Q: What chemical problem does this site on Hfq, the bacterial RNA chaperone, pose for a binder?

A: It spreads across a helix, strands and loops, mixing greasy side chains with charges and backbone polar groups. A binder has to cover the greasy parts without stranding the polar ones away from water. All structures and binding effects described here are computed, and none is measured.

Q: The target sequence is: MAEIIQDKFLNKLRKEQVQVSIFLINGIKLEGLIQAFDTYIIVLQNKNKEGAIIHQTIYKHAISTIVPIKPIKLEFEDS

The starting design, a 69-residue minibinder with two helices, is: GPSNYERDAMREFAREQLENYEDMDERLDEILEEVYPGDEEERERVRREYREGAARQREVYEEVLEELS

Backbone model:
């Protein structure tokens, strides 16, 4: 039921280029920009220690929390 | 404005996120000691980032639940 809102939330993060921290259920923290997502995965764009662009595929089932750098309201445009 | 169906879905989503935030907050110190052993500076940095960011976003979710209660 909340999956529709989740997709809109993720899409807003992607469209607005909002920096996020993703905390996995095992405590690992990943950070970056939401590049893409589908039913099962999120692709996070980040930079490695050398400053190169990397992409990390995260299974949604592994995620505990998504923490945006700024507050994100649950007000979505239908487009 | 959102339909009643959309408001119910937003409430369910917000409640679910708050539960996840609470679960992480309860386990954060233990997890950080396991993930960053011997690196107190990194544990403190990650702890602070999580709690500060979580506090801001939790207000959004709590507001949704209060508005629709």
């Amino acid at each position: 039921m909340a999956e529709i809102i989740q997709d809109k939330f993720l899409n807003k993060l992607r469209k607005e280029q909002v920096q996020v921290s993703i905390f996995l259920i095992n405590g690992i923290k990943l950070e970056g920009l939401i590049q893409a997502f589908d039913t099962y995965i999120i692709v996070l764009q980040n930079k490695n220690k050398e400053g190169a662009i990397i992409h990390q595929t995260i299974y949604k089932h592994a995620i505990s929390t998504i923490v945006p750098i700024k507050p994100i309201k649950l007000e979505f445009e239908d487009s | 404005g959102p339909s009643n169906y959309e408001r119910d879905a937003m409430r369910e989503f917000a409640r679910e996120q708050l539960e996840n935030y609470e679960d992480m907050d309860e386990r954060l110190d233990e997890i950080l000691e396991e993930v960053y052993p011997g690196d107190e500076e990194e544990r403190e940095r990650v702890r602070r980032e999580y709690r500060e960011g979580a506090a801001r976003q939790r207000e959004v979710y709590e507001e949704v639940l209060e508005e629709l209660s």

What does Ala14Val do in the binder's first helix?

A: Predicted affinity is higher, and Val14 enters the working design. Neither side chain keeps a contact with Hfq, so the effect is probably indirect. Binder Pro2, Glu6 and Met10 gain contact with target Phe76, while Glu6 loses its salt bridge to target Lys8, and binder Phe13 and Gln57 lose some packing.

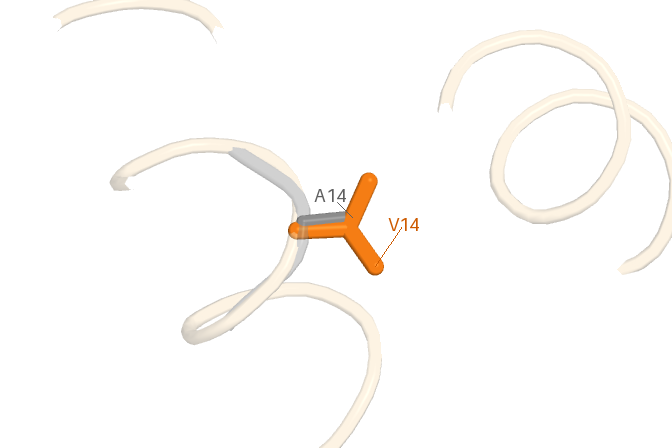
Ala14Val, with the old side chain gray and the new one orange; target residues, blue in these close-ups, are too distant to appear here. In every panel, a dashed line is a polar contact in that particular model; the text counts only contacts that most of the models share.

Q: What about Met10Ile, one turn earlier?

A: It gives much lower predicted affinity, so methionine stays. Met10 lies against target Ile5, Leu74 and Phe76, whereas isoleucine misses Leu74. The shorter, branched side chain may be unable to span all three.

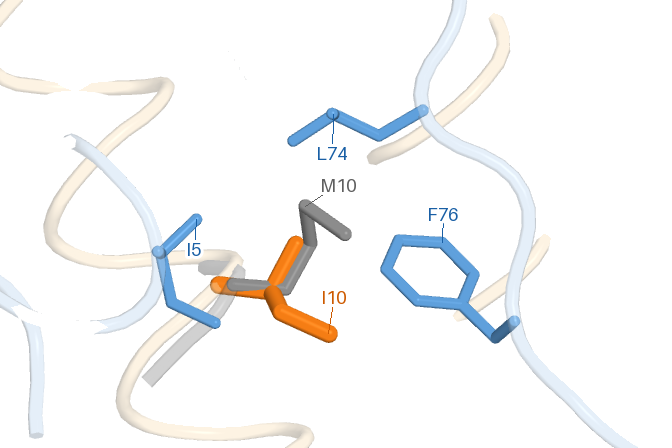
Met10Ile with target Ile5, Leu74 and Phe76.

Q: And Tyr61Arg, in the second helix?

A: Predicted affinity is far lower, with no reliable placement of the binder. Tyr61 only grazes target Phe9, which explains little, though a charge may be unwelcome in these greasy surroundings.

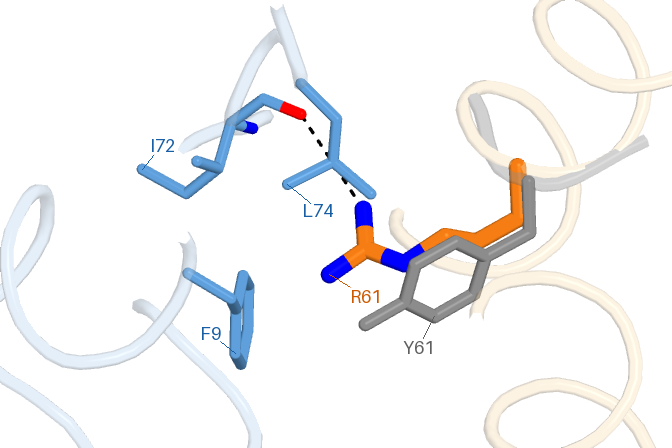
Tyr61Arg with target Phe9, Ile72 and Leu74.

Q: How does Glu6Asn fare, early in the first helix?

A: Its predicted affinity is lower, and Glu6 remains. Glutamate rests against target Phe76, while the shorter asparagine makes no lasting contact. Binder Pro2 also loses that ring, suggesting that this end of the helix loosens.

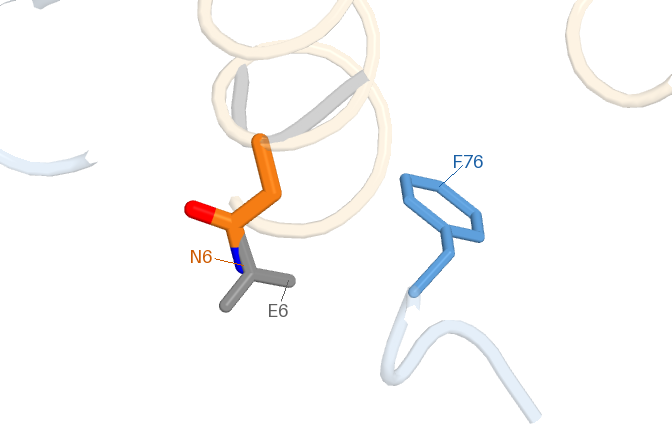
Glu6Asn with target Phe76.

Q: What follows from Gln57Ile, in the second helix?

A: Much lower predicted affinity, and an uncertain binding position. Gln57 sits against target Pro68 and hydrogen-bonds to the backbone of target Ile72. Isoleucine's side chain cannot make that bond, which probably matters for anchoring the loop.

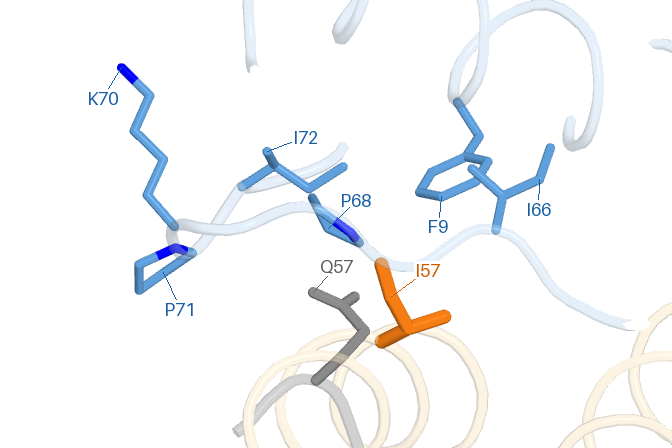
Gln57Ile with target Phe9, Ile66, Pro68, Pro71 and Ile72.

Q: Back in the first helix, what does Met10Trp do?

A: Predicted affinity is again far lower, this time without a trustworthy pose. The rigid double ring may not fit where methionine meets target Ile5, Leu74 and Phe76. Taken with the isoleucine design, this suggests that shape matters beyond greasiness.

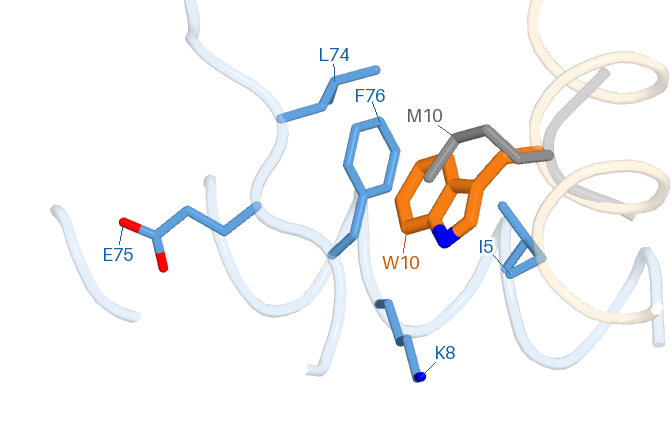
Met10Trp with target Ile5, Lys8, Leu74 and Phe76.

Q: And Met24Leu, further along that helix?

A: This design has higher predicted affinity and becomes the working design. Methionine only brushes the target here, but leucine settles against target Phe23 and Thr65. Binder Val35 also gains target Ile28. A compact, less flexible side chain seems to suit this strand surface.

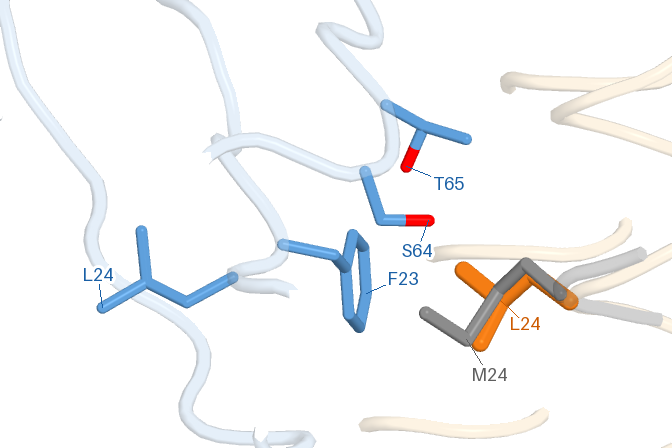
Met24Leu with target Phe23, Leu24, Ser64 and Thr65.

Q: What happens with Val60Asp, in the second helix?

A: Predicted affinity is much lower, and the complex has no dependable arrangement. Val60 lies against target Pro71 and Lys73. Although aspartate could in principle pair with lysine, this spot appears to need nonpolar contact, and aspartate also favors helices poorly.

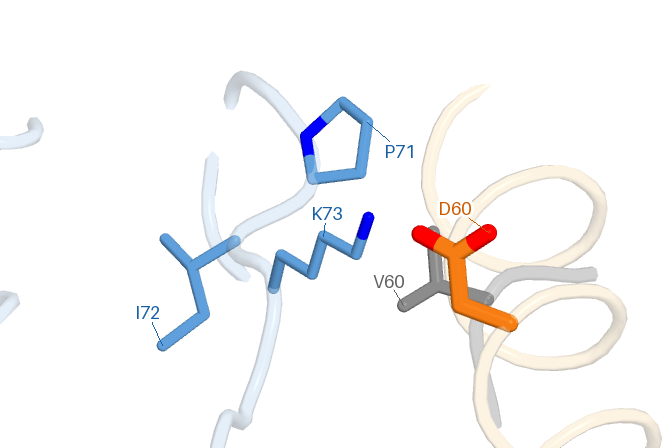
Val60Asp with target Pro71, Ile72 and Lys73.

Q: What about Asn20Leu, midway along the first helix?

A: The change leaves predicted affinity far lower, so Asn20 stays. Both side chains just skim target Ser64 and Thr65, offering no clear explanation. Further away, binder Val35 loses target Ile28 and binder Val46 loses target Phe23, which may reflect a shift in seating.

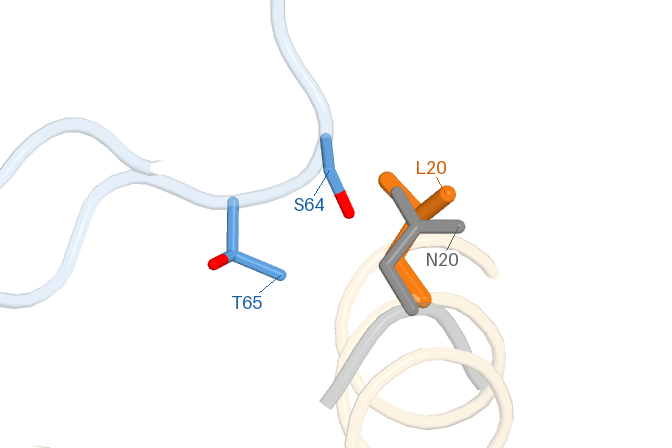
Asn20Leu with target Ser64 and Thr65.

Q: How does Arg56Asn do in the second helix?

A: Predicted affinity is lower, and arginine is retained. Its hydrogen bond to the backbone of target Ile69 gives way to asparagine's contact with target Pro71, and binder Val35 loses target Ile28. Asparagine's short reach or weak helix preference could be responsible.

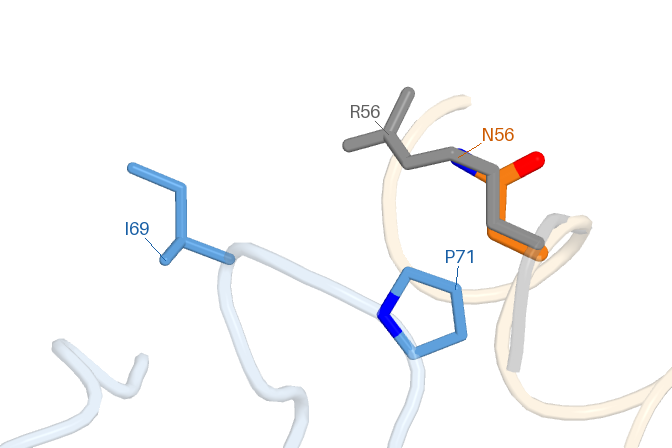
Arg56Asn with target Ile69 and Pro71.

Q: And Ile31Leu, late in the first helix?

A: Higher predicted affinity carries it into the working design. Isoleucine touches target Gly27, while leucine also reaches target Asn26, though binder Tyr21 loses target Val67. Branching one carbon further out may fit this turn better.

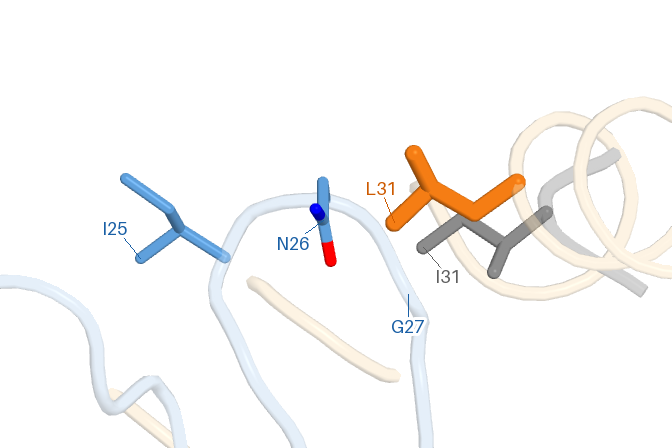
Ile31Leu with target Ile25, Asn26 and Gly27.

Q: What does Tyr50Arg do in the second helix?

A: Predicted affinity is far lower, and where the binder sits becomes unclear. Tyr50 covers target Phe23 and Val67. Arginine replaces that aromatic ring with a flexible, charged chain, probably a poor partner for two hydrophobic residues.

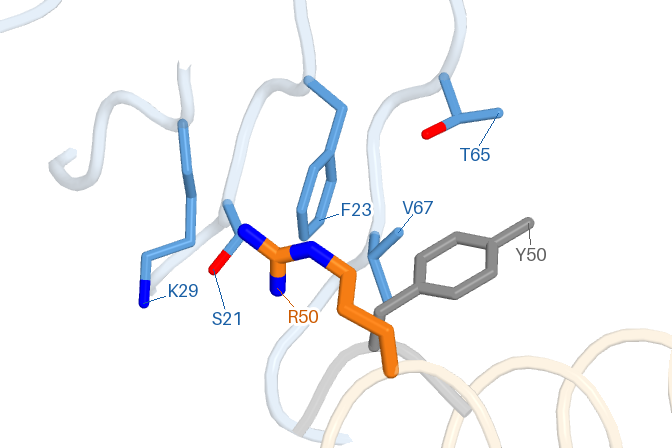
Tyr50Arg, overlaid on the earlier design's pose, with target Ser21, Phe23, Lys29, Thr65 and Val67.

Q: Returning to binder position 56, what about Arg56Gln?

A: Predicted affinity is about the same, and the working design keeps arginine. By now Arg56 only grazes target Ile69 and Pro71, as does glutamine. Neither the charge nor the earlier hydrogen bond seems essential. Glutamine's greater length and helix preference may explain why it is tolerated better than asparagine.

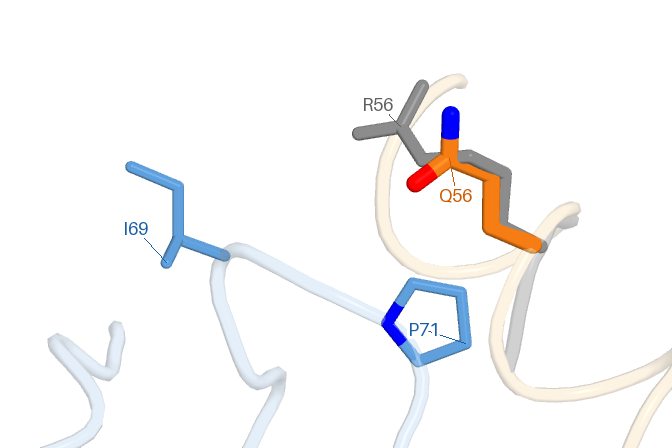
Arg56Gln with target Ile69 and Pro71.

Q: And Gly1Ser, at the binder's tip?

A: It leaves predicted affinity essentially unchanged and is not adopted. Either residue makes only glancing contact with target Asp78. Binder Tyr21 regains target Val67, with no evident benefit.

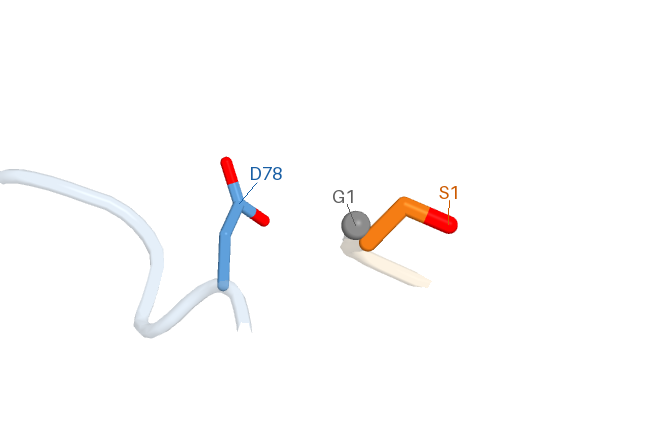
Gly1Ser with target Asp78.

Q: What comes of Leu31Tyr, in the first helix?

A: Much lower predicted affinity, so leucine stays. Tyrosine keeps target Asn26 and Gly27 and adds a hydrogen bond to the backbone of target Ile25. Binder Tyr21 and Arg56 regain contacts too, but binder Val35 loses target Gly27. Perhaps the ring crowds the turn; the contacts alone do not account for so large a drop.

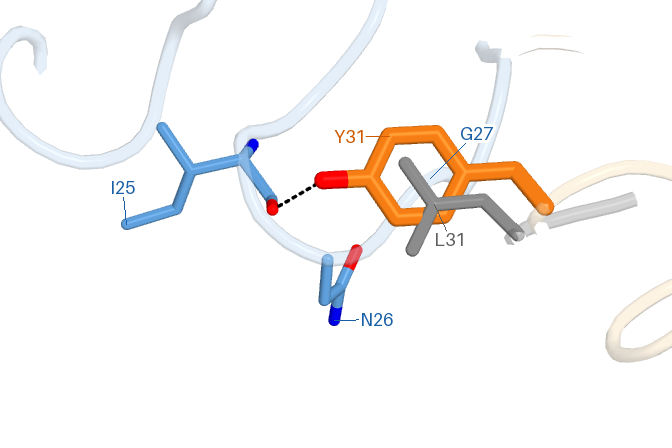
Leu31Tyr with target Ile25, Asn26 and Gly27.

Q: And Arg27Tyr, one turn earlier?

A: Here predicted affinity is far lower, and Arg27 remains. Arginine hydrogen-bonds to the backbone of target Ile25, whereas tyrosine finds no steady partner. Binder Arg56 recovers its bond to target Ile69, but this apparently cannot compensate.

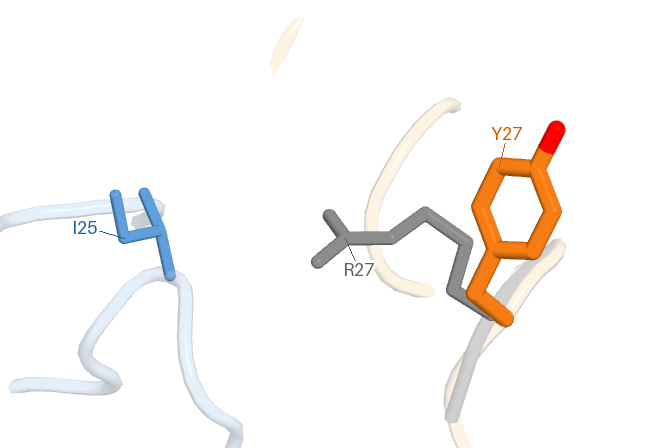
Arg27Tyr with target Ile25.

Q: Which design is best overall?

A: The one combining Ala14Val, Met24Leu and Ile31Leu. Its predicted affinity is much higher than the starting design's, and its interface is modelled with confidence.

Its sequence is: GPSNYERDAMREFVREQLENYEDLDERLDELLEEVYPGDEEERERVRREYREGAARQREVYEEVLEELS

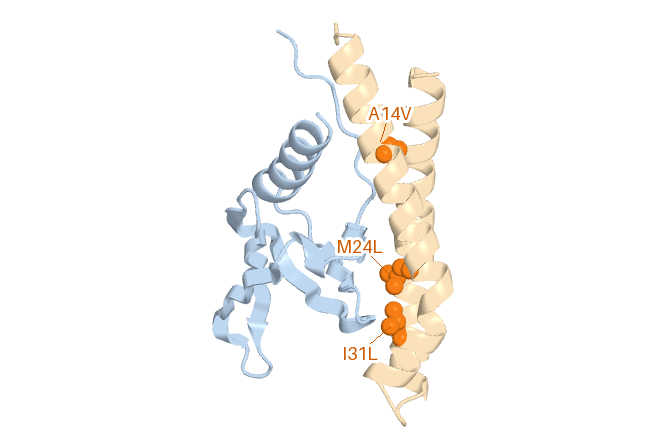
The final complex, with Hfq pale blue, the binder pale orange and the side chains that differ from the start as orange spheres.

Q: What does this target want from a binder?

A: The predictions favor closely fitted hydrophobic side chains. Flexible binder Met10 spans target Ile5, Leu74 and Phe76, with Glu6 also reaching Phe76. Binder Leu24 and aromatic Tyr50 cover target Phe23, binder Leu31 fits target Asn26 and Gly27, and binder Val60 meets target Pro71 and Lys73. Valine is favored over alanine at binder position 14, apparently indirectly.

They also favor polar side chains that reach the target's backbone: binder Arg27 to Ile25, and binder Gln57 to Ile72. Binder Asn20 and Tyr61 are worth keeping despite sparse contacts, while position 1 tolerates serine and position 56 glutamine.

In the binder, the predictions argue against the charges tried at 50, 60 and 61, large rings at 10, 27 and 31, branched hydrophobic replacements at 10, 20 and 57, and shortening to asparagine at 6 or 56.